# Nanobody replacements against the copper chaperone PCu(A)C

The target, PCu(A)C from Pseudomonadota: MLRTLFLATAICLAAMTANAHDYKLGELTIQHPWARASAGMAGAGGAFFTIVNGGASDKLLKAEADVSKVVELHTHIKDGEVMRMRQVPDIDVAGGTETKLQPGGLHVMLIGLKAPLKEGQVFPLTLTFEKAGSVTVEVQVQGVASSQPSHGPAVQDKKQEMQHKGH

The starting nanobody: QVQLVETGGGLVQAGGSLRLSCATSGFILSRNDSGWYRQAPGKERELVASIFSDGRTYYADSVKGRFTISRDNAKNTISLEMNSLKPDDTAVYYCNILRLNGGFEENWGQGTQVTVSS

Co-folded model of the target and the binder:
């Protein structure tokens, strides 16, 4: 009658911490996956996170999500005198470093959203690395309402009262 | 200023064809992703086809083999050739440009109605 008390308590604690902040895949840690809520009739969106690589250099090869028709990896490239965002086949994840996907930088592009992304929504995103394999993370849709003069809000010939402070 | 104007919609019998055109101004099409979306009554807007800045294309499964997206950079036009039309293709069709300078800037036309009768 004394042998059934050992197992019940330990299992509940482990499950709670796995969903809080970080997702581990071998020597990689995926931190704080988030997306912006959609404004109006949005056809595209972006997902962002940080990859902490405590091991050897790797590559993010692919991202998959059911919230859109097309999912792409984007990065900056130098195109003459300007920097442009372009689709790339992969994102380098150098060993012993952090790689940040953030607004105005590297990101996961969600093209052809099946429905607008709503603040408070959570959706799965599967990331596939060349060496470490695959991990599915939960992306938290956050509002960026109001605050941000948003990203390049005015065209280059702005005559509006738009704020230019980026994130 | 930027502008997108769709033309070429109309009423067509099932099995027929239409060609949609999107006249654009204020864009450099070779530097941006472009696409056609559609919205049927009571449904969410859905991506039909894309042509990316590098020339790659995407088609929704429901239109593969029947629709062809194209871009003329010199004339600033994006086109959708629609063949073998079905009643389920009935929707308002919108062209869209995602401006890659400055991230997720989306630009939409006003839409053109396509009605496919059986």

The site includes small target residues from Ala42 to Gly46, hydrophobic ones such as Met85, Met109 and Ile111, and charged ones such as Lys69, Glu72, Asp79 and Arg84. All structures and binding effects here come from computation, not experiment.

Numbering is sequential along each chain, and replaced residues always belong to the binder. Each variant is built on and compared with the current lead, the best design so far. Initially that is the starting nanobody, whose placement on the target is uncertain.

## Arg56 to Leu

Arg56, in CDR2, has no reliable contacts. What does trading its charge for a hydrophobic side chain do?

Prediction: The variant ranks worse. Its position stays uncertain, so contacts offer no explanation.

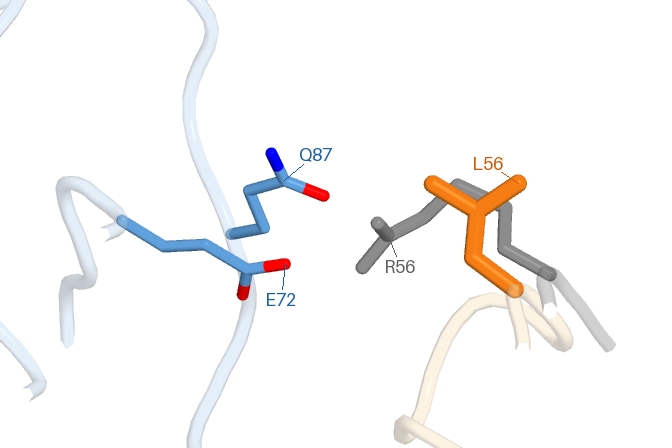
Arg56 to Leu near Glu72 and Gln87, with the old side chain gray, the new one orange and target residues blue. Throughout, dashed lines are the polar contacts of just the one model drawn; only those that persist from model to model count as bonds in the text.

## Tyr58 to Asp

Tyr58, also in CDR2, has no established partner. How does a short acid compare with its ring?

Prediction: Predicted affinity is lower. No dependable binding mode emerges to show why.

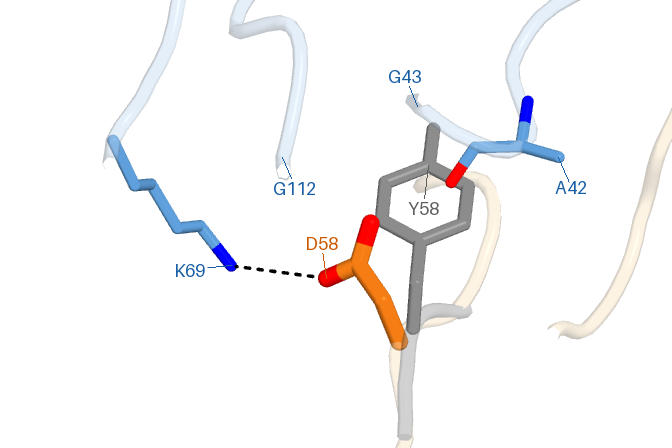
Tyr58 to Asp, overlaid on the variant's pose, with target Ala42, Gly43, Lys69 and Gly112.

## Asp33 to Thr, Phe104 to Tyr and Glu105 to Lys

Asp33 lies in CDR1 and the others in CDR3, all without known contacts. What follows from a more positive charge and a more polar ring?

Prediction: This combination ranks worse. The binder remains unsettled, and no single replacement can be blamed.

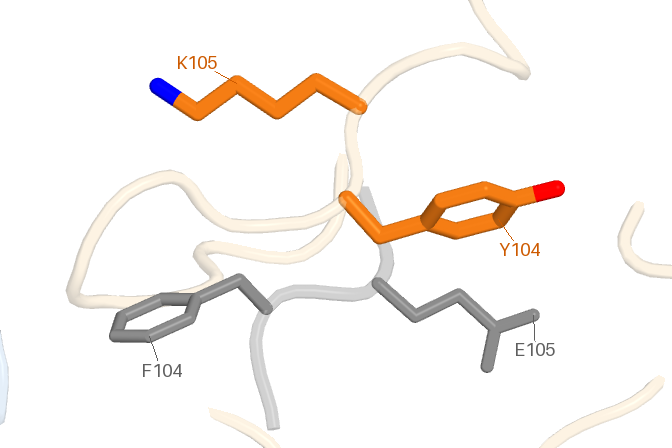
Phe104 to Tyr and Glu105 to Lys, with no target residue close enough to draw.

## Arg99 to Tyr

The contacts of Arg99, in CDR3, are undetermined. How does an aromatic ring fare here?

Prediction: Tyrosine gives a lower predicted affinity. The docking is too uncertain to suggest a cause.

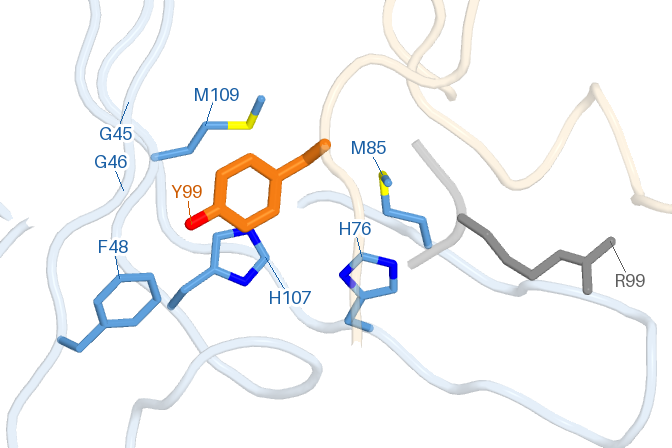
Arg99 to Tyr, overlaid on the variant's pose, with target residues including Phe48, Met85 and Met109.

## Phe52 to Val, Tyr58 to His and Leu98 to Phe

None of these residues has a defined partner. What happens when two CDR2 side chains shrink and one in CDR3 grows?

Prediction: The variant ranks worse, again without a trustworthy placement. The individual effects cannot be separated.

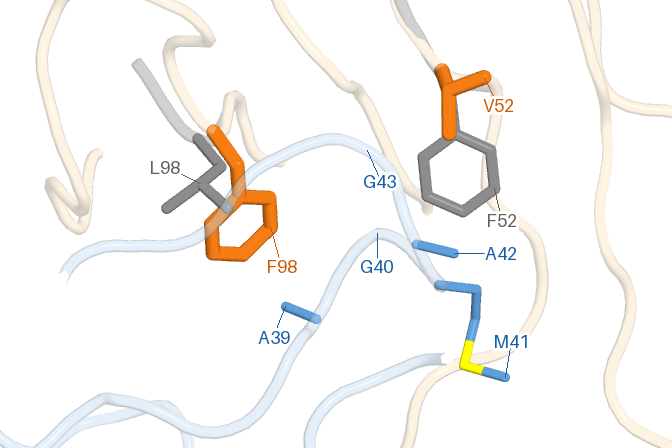
Leu98 to Phe and Phe52 to Val, overlaid on the variant's pose, with target Ala39 to Gly43.

## Phe52 to His

What Phe52 touches from CDR2 is unresolved. What does a smaller, polar ring do?

Prediction: With histidine, predicted affinity is lower. There are no reliable contacts to interpret.

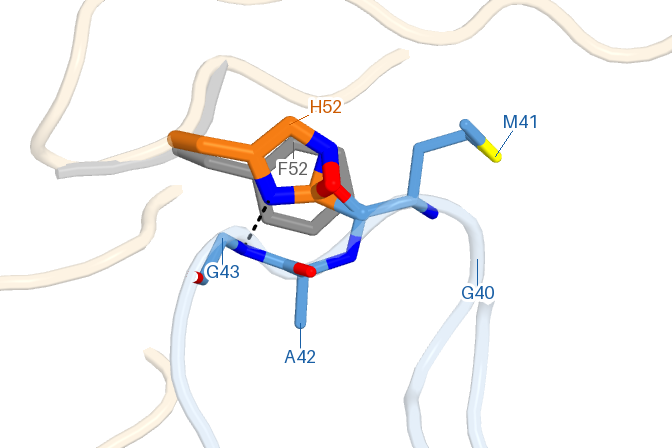
Phe52 to His, overlaid on the variant's pose, with target Gly40 to Gly43.

## Arg99 to Leu

Arg99 still has no assigned partner. How does an aliphatic side chain compare at this CDR3 position?

Prediction: Leucine ranks worse, as tyrosine does. Both remove a positive charge, but neither gives a clear structure to show whether that matters.

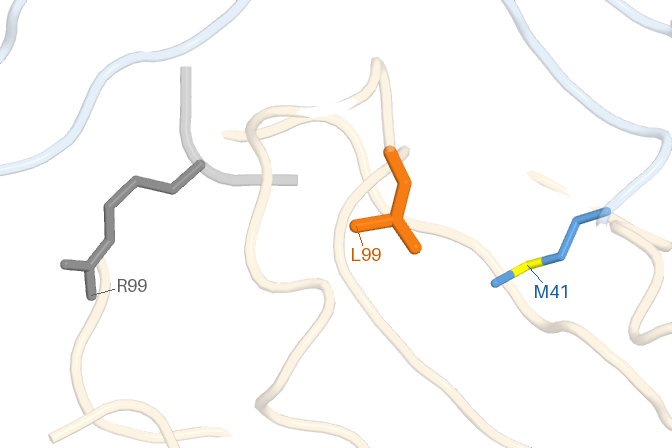
Arg99 to Leu, overlaid on the variant's pose, with target Met41.

## Phe52 to Leu, Leu98 to Phe and Phe104 to Lys

These CDR2 and CDR3 residues lack dependable contacts. What comes of moving a ring between the loops and adding a charge?

Prediction: Predicted affinity is lower, and the orientation remains doubtful. The starting nanobody is still the current lead.

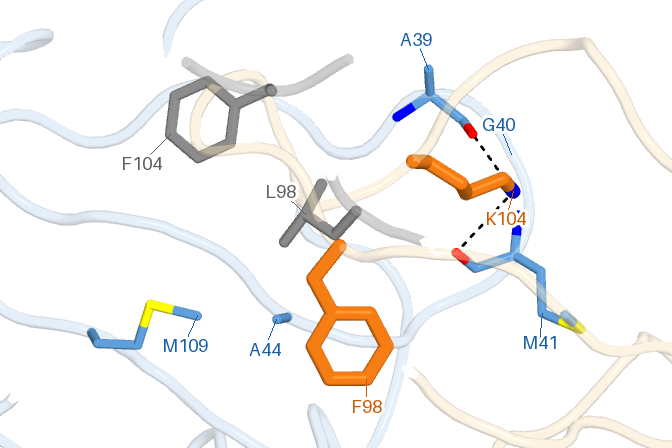
Phe104 to Lys and Leu98 to Phe, overlaid on the variant's pose, with target residues including Met41, Ala44 and Met109.

## Asn107 to Asp

Asn107, at the end of CDR3, has no known contact. What does an acid of nearly the same shape do?

Prediction: The variant ranks far better and becomes the current lead, now with a defined pose. Asp107 makes no lasting contact with the target, so contacts do not explain the gain. It may influence the shape of CDR3.

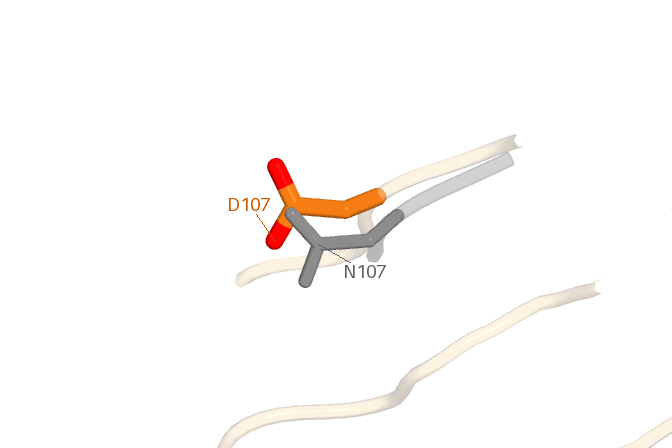
Asn107 to Asp, with no target residue close enough to draw.

## Phe104 to Tyr

In CDR3, Phe104 now rests against the target's Gly45, Gly46, Phe48, Met85, His107 and Met109. What does adding a hydroxyl do?

Prediction: Predicted affinity is far lower. Tyr104 hydrogen-bonds to the backbone of target Ala44 and lies against Ala44 and Gly45, but loses the other contacts. The hydroxyl probably fits poorly in this largely hydrophobic patch.

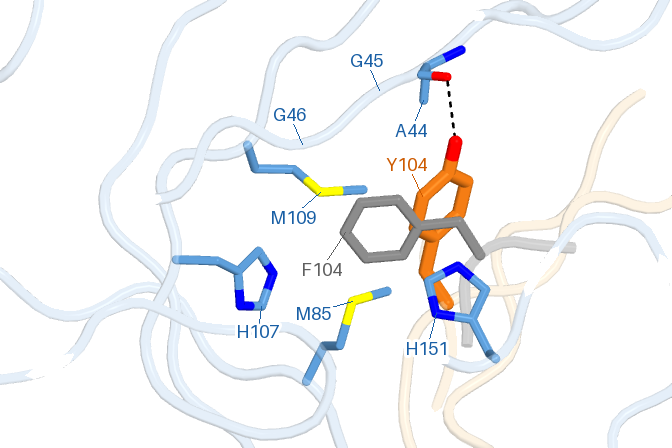
Phe104 to Tyr with target residues including Ala44, Gly45, Met85 and Met109.

## Phe52 to Gly

Phe52, in CDR2, leans on the target's Ile111. What happens without its side chain?

Prediction: The variant ranks far worse and can no longer be placed reliably. Glycine removes hydrophobic bulk and may also loosen the loop.

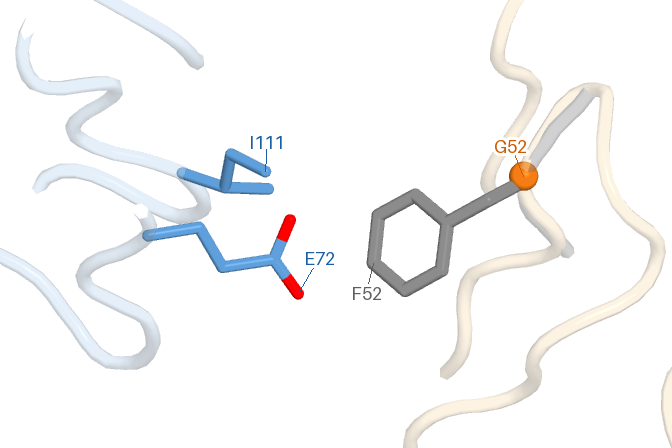
Phe52 to Gly on the earlier design's pose, with target Glu72 and Ile111.

## Asp33 to Ser

Asp33, in CDR1, only grazes the target's His74. How does a small neutral residue compare?

Prediction: Serine brings a far lower predicted affinity, and the defined pose disappears. So slight a contact hardly explains this; the acid may help organize the binder's loops.

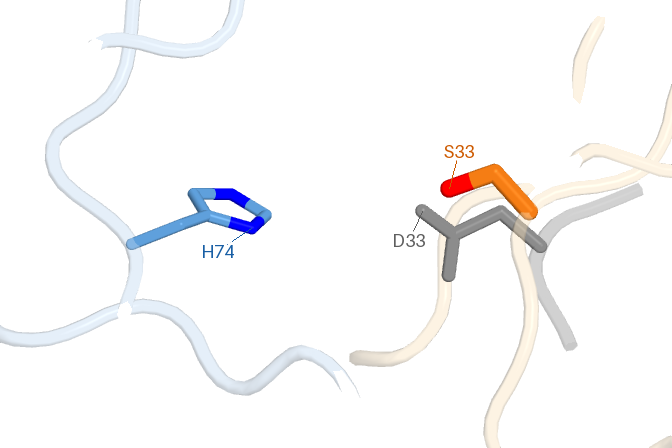
Asp33 to Ser with target His74.

## Tyr58 to Val

The CDR2 ring of Tyr58 lies against the target's Lys69 and Val70. What does a short, branched side chain do?

Prediction: This variant ranks far worse, with its placement in doubt. Valine is probably too small to cover the same surface.

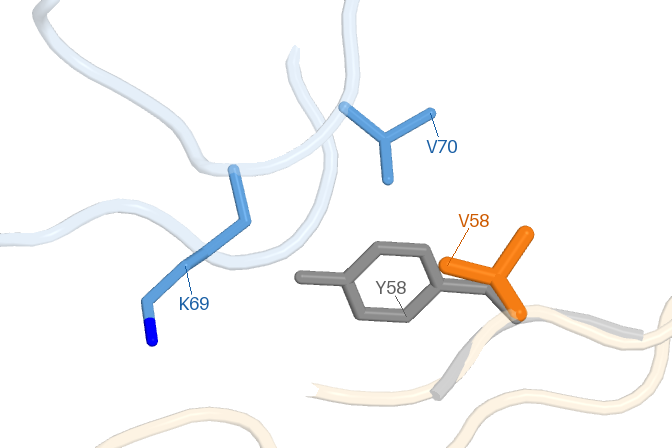
Tyr58 to Val on the earlier design's pose, with target Lys69 and Val70.

## Tyr58 to Trp

Tyr58 again starts against target Lys69 and Val70. How does a larger ring fare?

Prediction: Predicted affinity is about the same, and the current lead keeps tyrosine. Trp58 retains both partners, suggesting that either broad ring serves. Elsewhere, binder Gly102 gains a backbone hydrogen bond with target Met83, while binder Phe52 parts from target Ile111.

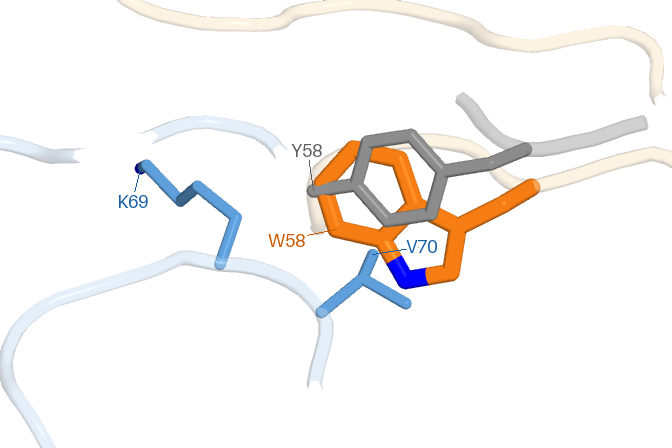
Tyr58 to Trp with target Lys69 and Val70.

## Asn101 to Lys

Asn101, in CDR3, just brushes the target's Met83. What does a longer, positive side chain do?

Prediction: The variant ranks better and becomes the current lead. Lys101 rests on target Val82, plausibly through the hydrocarbon part of its side chain. Binder Phe104 gains contact with target Ala44. Binder Phe52 leaves target Ile111, so that particular contact appears dispensable.

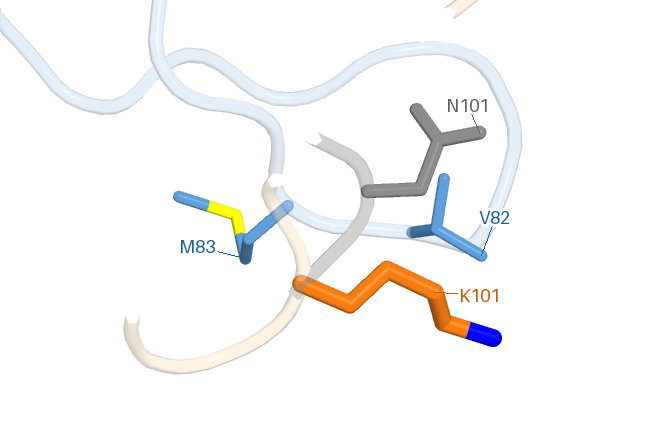
Asn101 to Lys with target Val82 and Met83.

## Asn32 to Asp, Arg99 to Lys and Phe104 to Met

Asn32, in CDR1, skims the target's Arg84. In CDR3, Arg99 has no stable partner, and Phe104 touches target Ala44, Gly45, Met85 and Met109. What do these replacements do together?

Prediction: Predicted affinity is higher, and all three enter the current lead. Asp32 forms a salt bridge with target Arg84, Lys99 lightly touches Met85, and Met104 settles against Gly45, Gly46, Met85, His107 and Met109. Binder Phe52 returns to target Ile111. The charge pairing and methionine's flexibility could both help, but no variant isolates either.

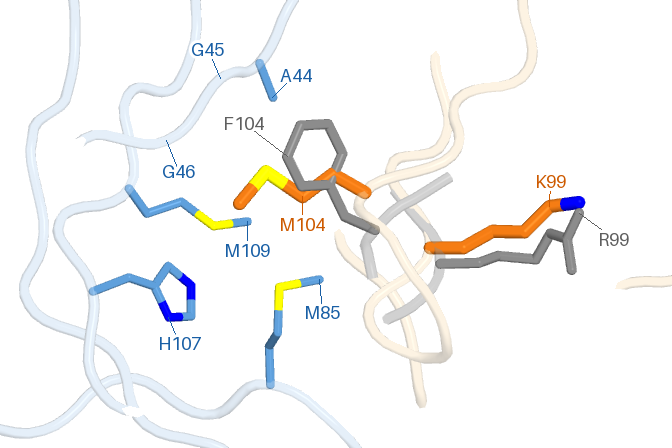
Phe104 to Met and Arg99 to Lys with target residues including Gly45, Met85, His107 and Met109.

## Arg31 to Ile, Met104 to Phe and Glu106 to Gln

Arg31, in CDR1, forms a salt bridge with target Asp79, and has a backbone hydrogen bond and packing with target Arg84 despite their like charges. In CDR3, Met104 occupies the target patch around Met85 and Met109, while Glu106 lies along Ala42 to Ala44, hydrogen-bonding to the Gly43 and Ala44 backbone. What follows from changing all three?

Prediction: The variant ranks far worse and loses its defined orientation. Phenylalanine at 104 is present in earlier well-placed designs, which casts suspicion on the lost charges, but responsibility cannot be assigned.

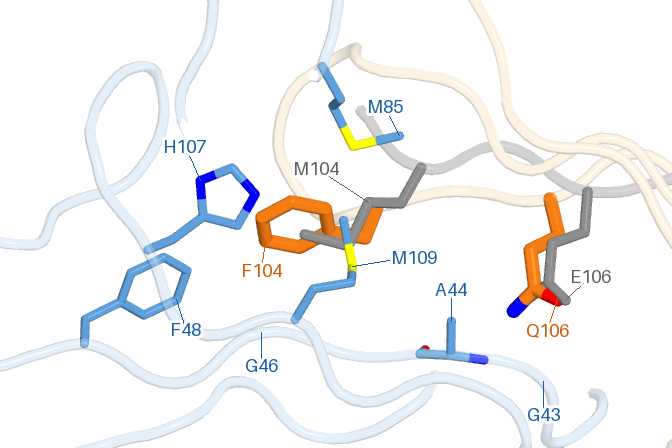
Met104 to Phe and Glu106 to Gln with target residues including Gly43, Ala44, Met85 and Met109.

## Ile28 to Thr

Ile28, in CDR1, makes no persistent target contact. What does a more polar residue do?

Prediction: Predicted affinity is essentially unchanged, and the current lead keeps isoleucine. Thr28 has no steady partner either, which probably explains the tolerance. Binder Arg45 gains a hydrogen bond to the backbone of target Ala42.

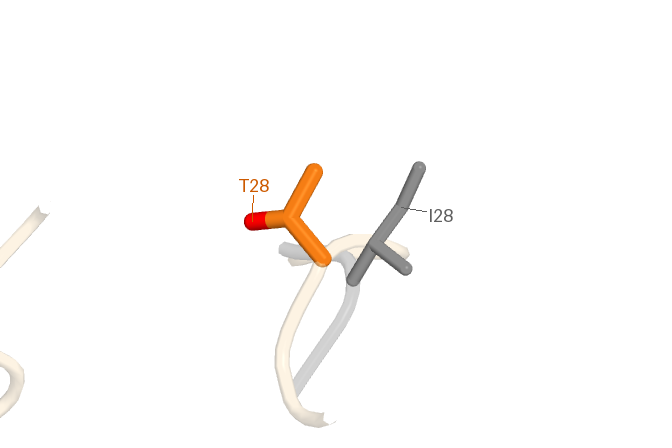
Ile28 to Thr, with no target residue close enough to draw.

## The resulting design

The best design overall carries Asn32 to Asp, Arg99 to Lys, Asn101 to Lys, Phe104 to Met and Asn107 to Asp. It ranks far better than the start, with a moderately confident predicted interface.

Its sequence: QVQLVETGGGLVQAGGSLRLSCATSGFILSRDDSGWYRQAPGKERELVASIFSDGRTYYADSVKGRFTISRDNAKNTISLEMNSLKPDDTAVYYCNILKLKGGMEEDWGQGTQVTVSS

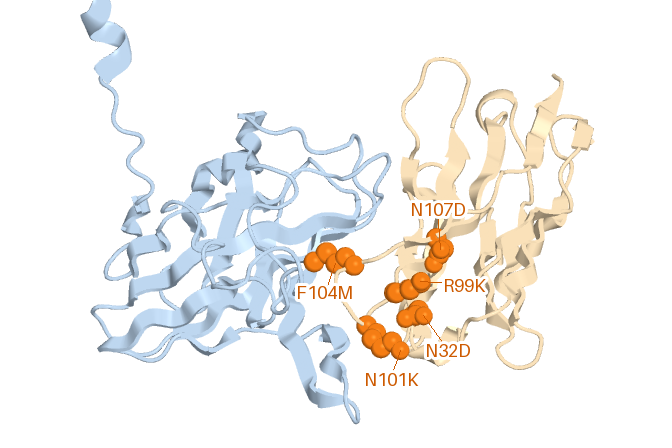
The final complex, with the target pale blue, the binder pale orange and the changed side chains as orange spheres.

## What this target wants

In CDR3, the predictions favor a hydrophobic side chain at 104, methionine or phenylalanine, against target Met85 and Met109. They also favor lysine at 101 beside target Val82 and aspartate at 107, whose role is unexplained. Binder Glu106 hydrogen-bonds to the target's Gly43 and Ala44 backbone, and binder Leu100 pairs its backbone with target Met85.

The preferred design matches charges: binder Arg31, Asp32, Glu46 and Arg56 pair with target Asp79, Arg84, Lys69 and Glu72, respectively. CDR2 does best with bulk at 52 and a broad ring at 58. The framework contributes too, with Tyr37 and Trp108 against target Gly43, and Leu47 against target Lys69, Ile111 and Gly112.

The predictions argue against tyrosine at binder position 104, glycine at 52, valine at 58 and serine at 33, and against replacing Arg31, Met104 and Glu106 together with Ile, Phe and Gln.